A serine in an Asp-Ser-Leu motif, at the start of a helix, marked the binding site on this carrier domain-containing protein from Planctomycetota. The binder was a nanobody, and both chains are numbered sequentially. All structures and outcomes here were predicted by computation, and none was checked by experiment.

Target sequence: MVRAFLRSPIEGEPLSISRTQVIDAIREIIRTDLKFSGIELGEELELVGGGLSLDSLDLLMLVTGIEKRFGHKISTKLLNRETMGSIGSFADFAHRELEALKS

Starting nanobody: QVQLQESGGGLVQAGGSLRLSCAASGGTSSGYPMGWFRQAPGKEREFVAASSWRGISTYYADSVRGRFTISRDNAKNTVYLEMNSLKPEDTAVYYCAALASFDLDRLDPDEVDFWGQGTQVTVSS

The predicted pose of the binder on its target:
């Protein structure tokens, strides 16, 4: 549904969150809140294991950081090794969840 | 299998301080977030504080924020809880906990993989 052009400009609300916005937010949380510097934050970089080696509390900080920036809760039941495997996979999952909550 | 042993509990006056220690042994604690829960008589076990393995991501219950500090020394496989400005309502058995490495419900007692035996903290008025 097209939000801004179907409603008066005064009452319109933003409609879509881009994947790029989600990626940028993830990277900022990793750099600033999880305190990683000097590392390229490519989409294929693993969050757990040999990549950033994040544990479950680090992942919780990442998830809650995204929730706070976009104003929507993300179901923790859907967070697993596949959805939290890399920056890219988490971005895809988070983007999909945030878009679903708009509908 | 990881085994957790708490120490440092005891009797202290209101306004005082204690430092709890939790030594991990019998396996690897590497990669485990670690934390503290407490249970007062007649109450359910409740979250107090938790720290990621790296020590960067830390969490506190509202009732202790600003008074308690969690830290860890991974070279010694030990996590600490520094308790300042203690109140009688802090009286409880304090349990060290190792949290699931992939479970994102970290602050819930049901998500704890390993518990310590507990150490009694009693704060007198």
């Amino acid at each position: 549904m097209v939000r801004a052009f179907l409603r008066s400009p005064i009452e319109g609300e933003p409609l879509s969150i881009s994947r790029t916005q989600v990626i940028d937010a993830i990277r900022e949380i990793i750099r600033t809140d999880l305190k990683f510097s000097g590392i390229e934050l490519g989409e294929e970089l693993e969050l757990v294991g040999g990549g950033l080696s994040l544990d479950s509390l680090d992942l919780l900080m990442l998830v809650t950081g995204i929730e706070k920036r976009f104003g929507h809760k993300i179901s923790t039941k859907l967070l697993n090794r596949e959805t939290m495997g890399s920056i890219g996979s988490f971005a895809d999952f988070a983007h999909r969840e945030l878009e679903a909550l708009k509908s | 299998q990881v085994q957790l042993q708490e120490s440092g509990g005891g009797l202290v006056q209101a306004g005082g301080s204690l430092r709890l220690s939790c030594a991990a042994s019998g396996g690897t604690s590497s990669g485990y977030p670690m934390g503290w829960f407490r249970q007062a008589p007649g109450k359910e076990r409740e979250f107090v504080a938790a720290s990621s393995w790296r020590g960067i991501s830390t969490y506190y219950a509202d009732s202790v924020r600003g008074r308690f500090t969690i830290s860890r020394d991974n070279a010694k496989n030990t996590v600490y809880l520094e308790m300042n400005s203690l109140k009688p309502e802090d009286t409880a058995v304090y349990y060290c906990a190792a949290l699931a490495s992939f479970d994102l419900d970290r602050l819930d007692p049901d998500e704890v993989d390993f518990w310590g035996q507990g150490t009694q903290v009693t704060v007198s008025s």

At the start, the nanobody's CDR3 loop met that serine, target Ser56, and nearby hydrophobic residues. CDR2 lay against target Asp55, Leu57, Asp58 and a neighbouring loop. Changes always refer to the nanobody.

## Mutant 1: R54K+L104W

With R54K+L104W, predicted binding was weaker than for the starting design. In CDR2, Arg54 had hydrogen-bonded to the target's Leu34 backbone and packed on its Phe36, whereas lysine turned toward target Leu52 and Ser53. In CDR3, Trp104 kept target Leu59 and Leu79, added Thr76 and left Ser56. Either change could have been responsible.

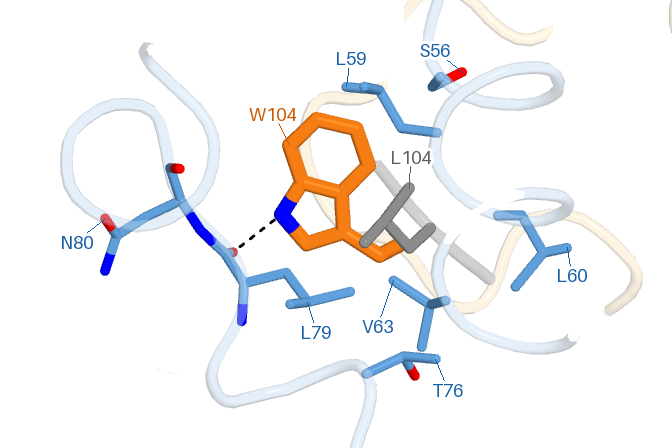
L104W near target Leu59, Thr76 and Leu79, with the old side chain gray, the new one orange and target residues blue. These views use one predicted model apiece and draw its polar contacts as dashes; the text goes by what most predictions agree on, which may be fewer bonds.

## Mutant 2: S52I+Y59D

S52I+Y59D was predicted to be severely damaging, and no reliable complex emerged. In CDR2, Ser52 had hydrogen-bonded to target Asp58, which isoleucine's side chain cannot do. Tyr59 had rested on target Leu57 and Leu60 and hydrogen-bonded to the helix backbone, a role for which aspartate was probably too short and polar.

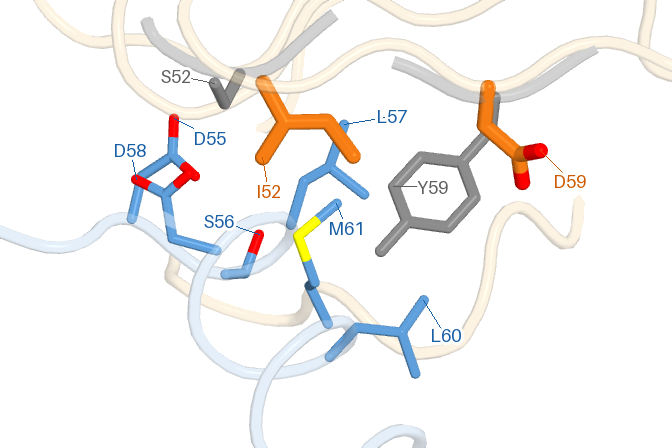
S52I+Y59D laid onto the earlier pose, near target Leu57, Asp58 and Leu60.

## Mutant 3: P33Q+R54L

P33Q+R54L was predicted to bind far more weakly, and its placement was uncertain. Pro33, in CDR1, had packed on target Asp55 and Leu57. Losing that compact ring, Arg54's hydrogen bond, or both may have unsettled the complex.

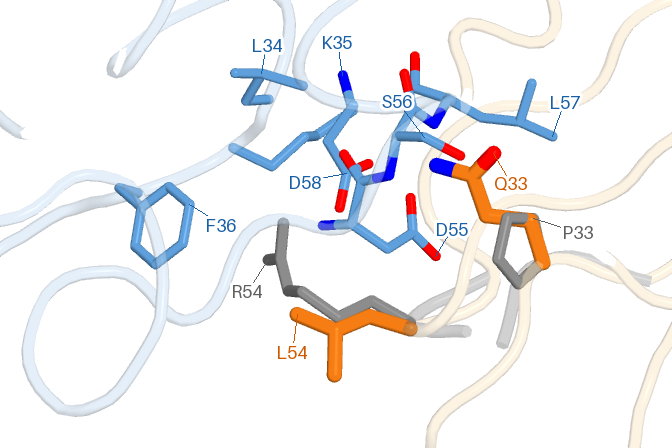
P33Q+R54L laid onto the earlier pose, near target Leu34, Phe36, Asp55 and Leu57.

## Mutant 4: P33R+S101N

The pair P33R+S101N was predicted to be highly deleterious, again without a dependable pose. Ser101, in CDR3, had paired backbone to backbone with target Ser56, a bond asparagine could in principle retain. Suspicion fell on the repeated loss of Pro33, although it was never changed alone.

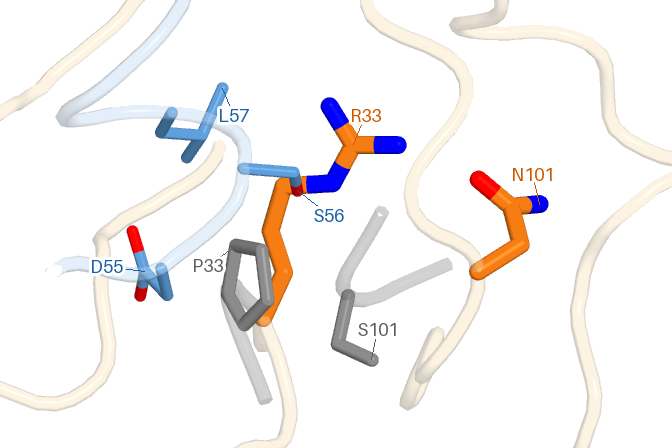
P33R+S101N near target Asp55, Ser56 and Leu57.

## Mutant 5: W53R+L104F

W53R+L104F was predicted to be advantageous and became the best design so far. Arg53, in CDR2, kept tryptophan's backbone hydrogen bond to target Asp55, added packing and a salt bridge there, and bonded to the target's Ser53 backbone. Phe104 held target Leu59 and Leu79 while exchanging Ser56 for Thr76. A positive charge beside an aspartate and a ring among leucines both made chemical sense, but their contributions were not separated.

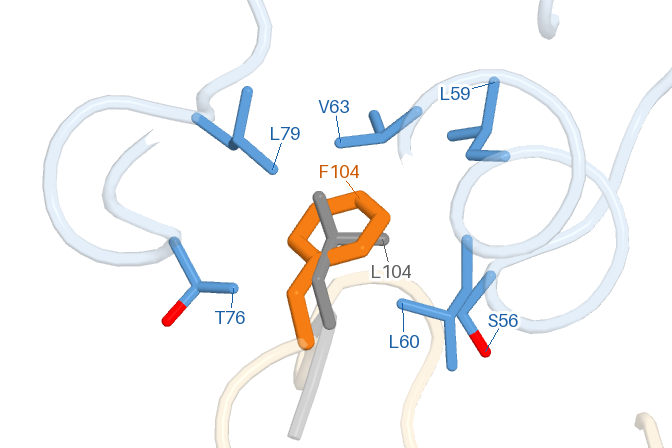
L104F near target Leu59, Thr76 and Leu79.

## Mutant 6: A50L+R53K

Predicted binding weakened with A50L+R53K. Lys53 preserved arginine's hydrogen bonds but lacked the salt bridge to target Asp55. Leu50, in CDR2, packed on target Leu57, which alanine had only grazed, while nanobody Tyr59 lost its hold on target Leu57 and Leu60. The added bulk may have displaced the tyrosine.

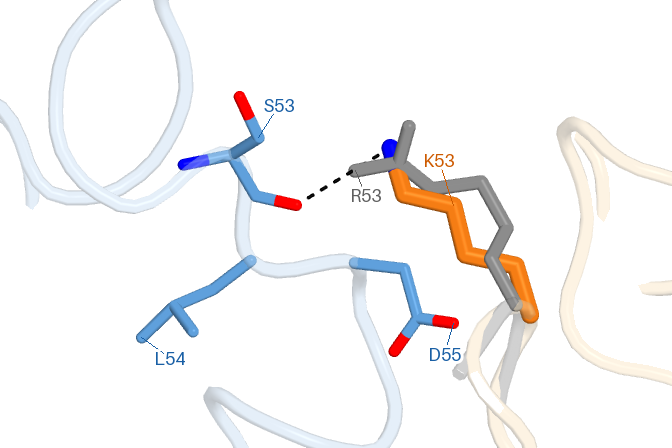
R53K beside target Ser53, Leu54 and Asp55.

## Mutant 7: R106I+L107E

R106I+L107E, both in CDR3, was predicted to bind more tightly and replaced mutant 5 as the best design so far. Arg106 had no longer been making steady contact, whereas isoleucine packed on target Leu57 and Leu60, plausibly a better match for that greasy helix face. Leu107 had only brushed target Leu57, and glutamate made no lasting contact. Nanobody Asp103 gained a backbone hydrogen bond to target Ser56 as Ala100 and Ser101 gave up similar bonds.

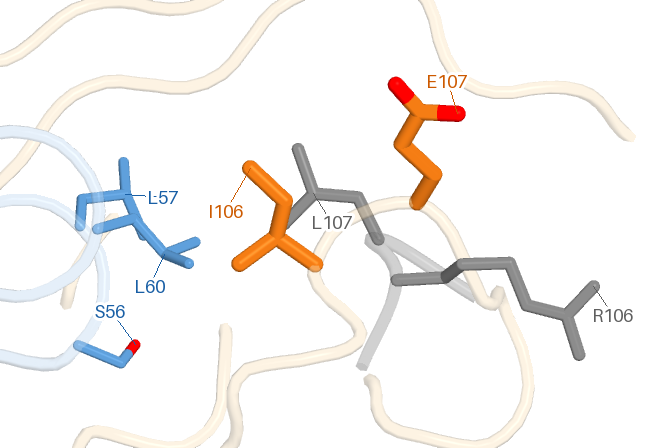
R106I+L107E near target Leu57 and Leu60, with the old binder laid onto the new pose.

## Mutant 8: Y59M+F104Y

Y59M+F104Y was predicted to be deleterious relative to mutant 7. Met59 lost tyrosine's hydrogen bonding and scarcely reached target Leu60. Tyr104 matched the contacts phenylalanine had by then, with target Ser56, Leu59, Leu60 and Leu79, but nearby nanobody Phe102 left target Leu59, Asn80 and Arg81. Either loss could have mattered.

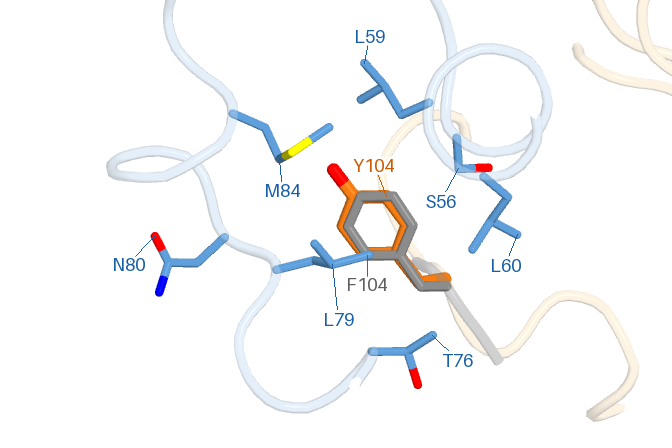
F104Y among target Ser56, Leu59, Leu60 and Leu79.

## Mutant 9: S52D+F102H

For S52D+F102H, predicted binding was much weaker. Asp52 replaced serine's hydrogen bond with a negative charge close to target Asp55 and Asp58, a likely repulsion. In CDR3, Phe102 had packed on target Val48, Leu59, Asn80 and Arg81, but the more polar histidine merely skimmed target Ser56.

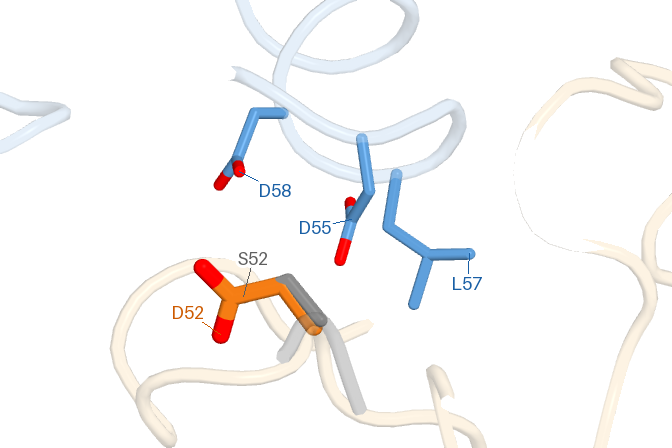
S52D near target Asp55, Leu57 and Asp58.

## Mutant 10: S52Y+D103R

S52Y+D103R was predicted to be strongly damaging. Arg103 retained the backbone bond to target Ser56, but Tyr52 packed on target Leu57 instead of bonding to Asp58. The pose shifted, Arg53 moved its salt bridge from target Asp55 to Asp58, and Arg54 released target Leu34. Position 52 probably had little room for a ring.

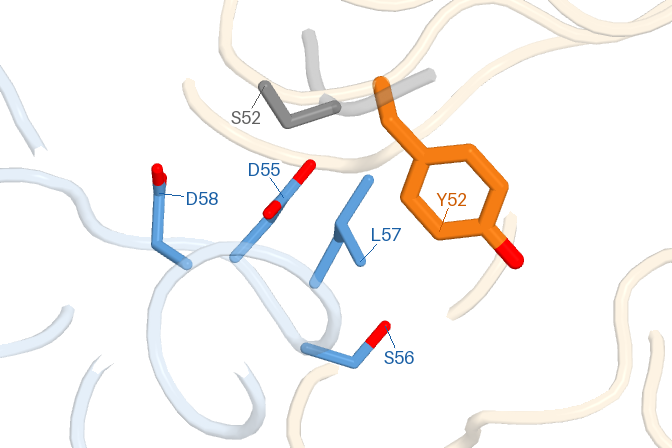
S52Y near target Asp55, Leu57 and Asp58.

## Mutant 11: D103E+D105N

D103E+D105N was predicted to be neutral, so mutant 7 stayed. Glu103 kept the bond to target Ser56, which needed only its backbone. Asp105, in CDR3, had by then been only grazing target Thr76, and asparagine found no steady partner. Arg53's salt bridge also disappeared, suggesting that it was not essential.

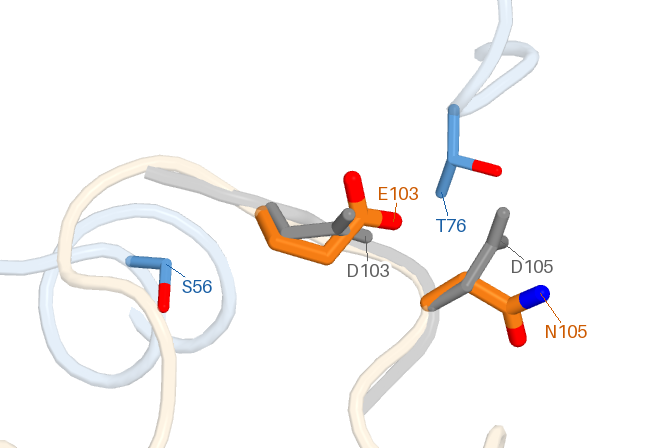
D103E+D105N near target Ser56 and Thr76.

## Mutant 12: F104M+I106S

F104M+I106S was predicted to bind more weakly. Met104 reached the same target residues as phenylalanine, but the small, polar Ser106 lost target Leu60 and hardly met Leu57. That lost hydrophobic cover was the more visible explanation, though methionine may have contributed.

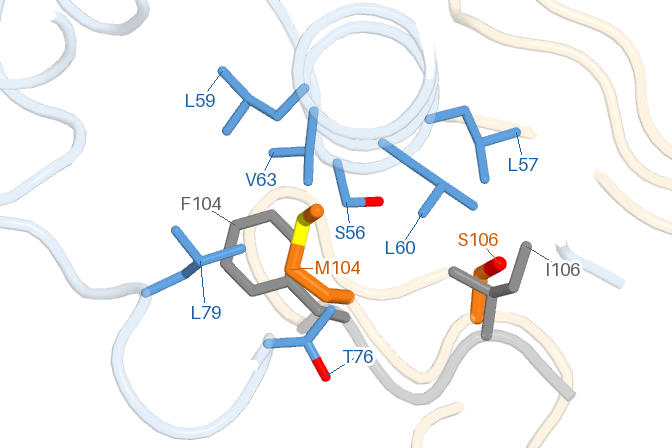
F104M+I106S near target Leu57, Leu59, Leu60 and Leu79.

## Mutant 13: R53W+F104L

Restoring two starting residues with R53W+F104L made predicted binding weaker. Trp53 kept only the backbone bond to target Asp55, and nanobody Asp103 lost its bond to target Ser56. Leu104 touched the same residues as phenylalanine. This supported mutant 5's pair without showing which member mattered more.

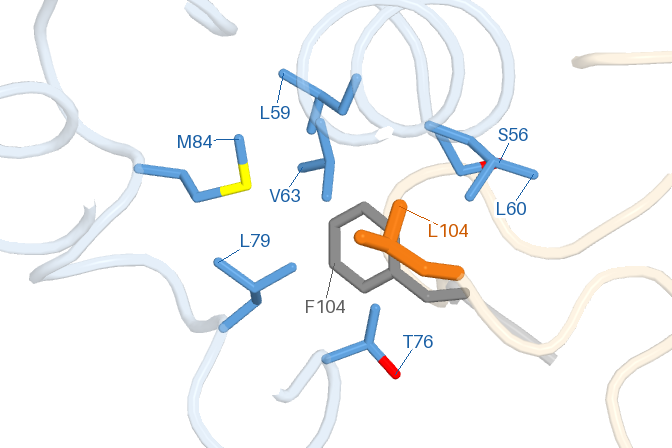
F104L among target Ser56, Leu59, Leu60 and Leu79.

## Mutant 14: I56T+F104L

With I56T+F104L, predicted binding became far weaker. Ile56, in CDR2, had packed on target Leu34 and Lys35, but the smaller, more polar threonine kept only Lys35. Leu104 this time missed target Leu60. The drop exceeded that of mutant 13, which shared F104L, hinting that Ile56's packing was important.

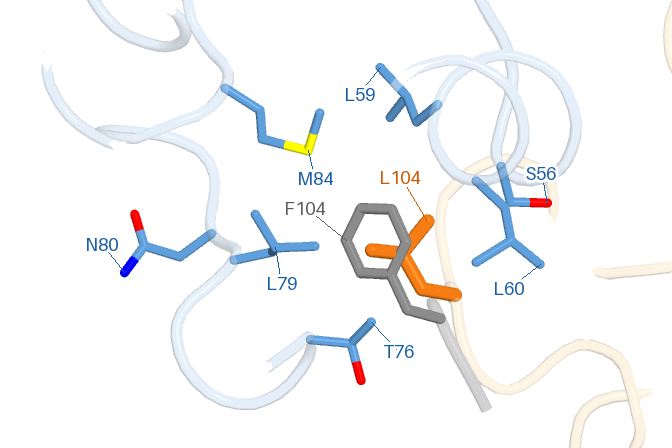
F104L near target Leu59, Leu60 and Leu79.

## Mutant 15: Y59E+D103Y

The combination Y59E+D103Y was predicted to be damaging. Tyr103 maintained the backbone bond to target Ser56. Glu59 gave up tyrosine's packing and its bonds to the target's Leu57 and Met61 backbone, staying only marginally near Leu57. As with aspartate and methionine, losing the hydroxyl-bearing ring was a plausible cause.

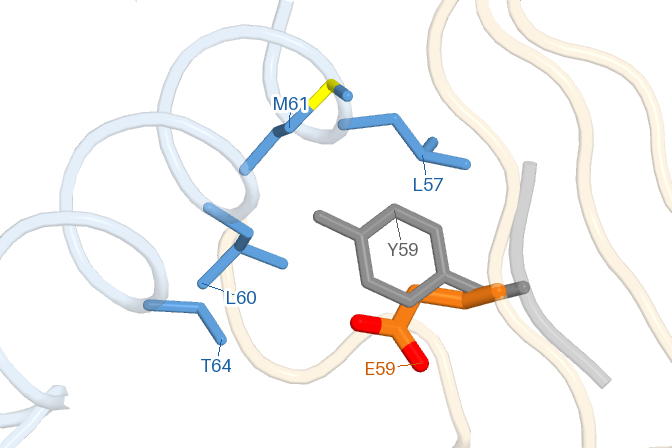
Y59E near target Leu57, Leu60 and Met61.

## Mutant 16: S57T+D105N

S57T+D105N was predicted to be tolerated, with no clear gain, and was not kept. In CDR2, Thr57 preserved serine's hydrogen bond to target Asp58 and its packing on target Leu57 and Met61, though not on Asp58. The shared hydroxyl probably sufficed. Asn105 again lacked steady contact, and Arg53's salt bridge again lapsed.

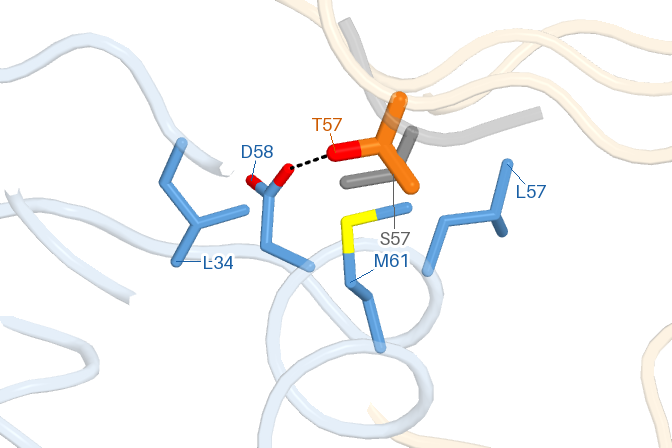
S57T near target Leu57, Asp58 and Met61.

## The resulting design

Mutant 7 was the best overall, carrying W53R+L104F+R106I+L107E. It was predicted to bind far more tightly than the starting nanobody, with a confidently modelled interface.

Final sequence: QVQLQESGGGLVQAGGSLRLSCAASGGTSSGYPMGWFRQAPGKEREFVAASSRRGISTYYADSVRGRFTISRDNAKNTVYLEMNSLKPEDTAVYYCAALASFDFDIEDPDEVDFWGQGTQVTVSS

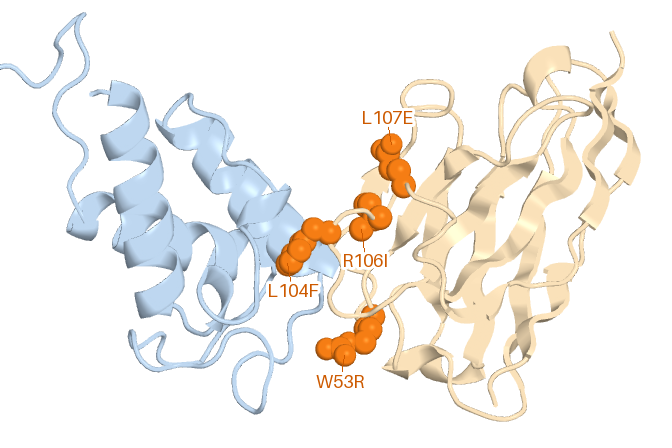
The whole final complex, with the target pale blue, the binder pale orange and side chains differing from the start as orange spheres.

## What the target wanted

Changes came in pairs, so preferences at single positions remained inferences. Against the target's acidic Asp55 and Asp58, the predictions favored small hydroxyl side chains at nanobody positions 52 (serine) and 57 (serine or threonine), with arginine at 53. They favored keeping Pro33 against target Asp55 and Leu57, and Arg54 and Ile56 against the target's Leu34 to Phe36 stretch.

The target's Leu57, Leu59, Leu60 and Leu79 appeared to want hydrophobic cover, supplied by nanobody Tyr59, Phe102, Phe104 and Ile106, with Tyr59 also bonding to the helix backbone. Target Ser56 was held by the backbone of nanobody positions 101 and 103. Conservative changes at 103 and 105 were tolerated.

The predictions argued against bulk or negative charge at nanobody position 52, extra bulk at 50, replacing Pro33 or Tyr59, and more polar side chains at 56, 102 or 106.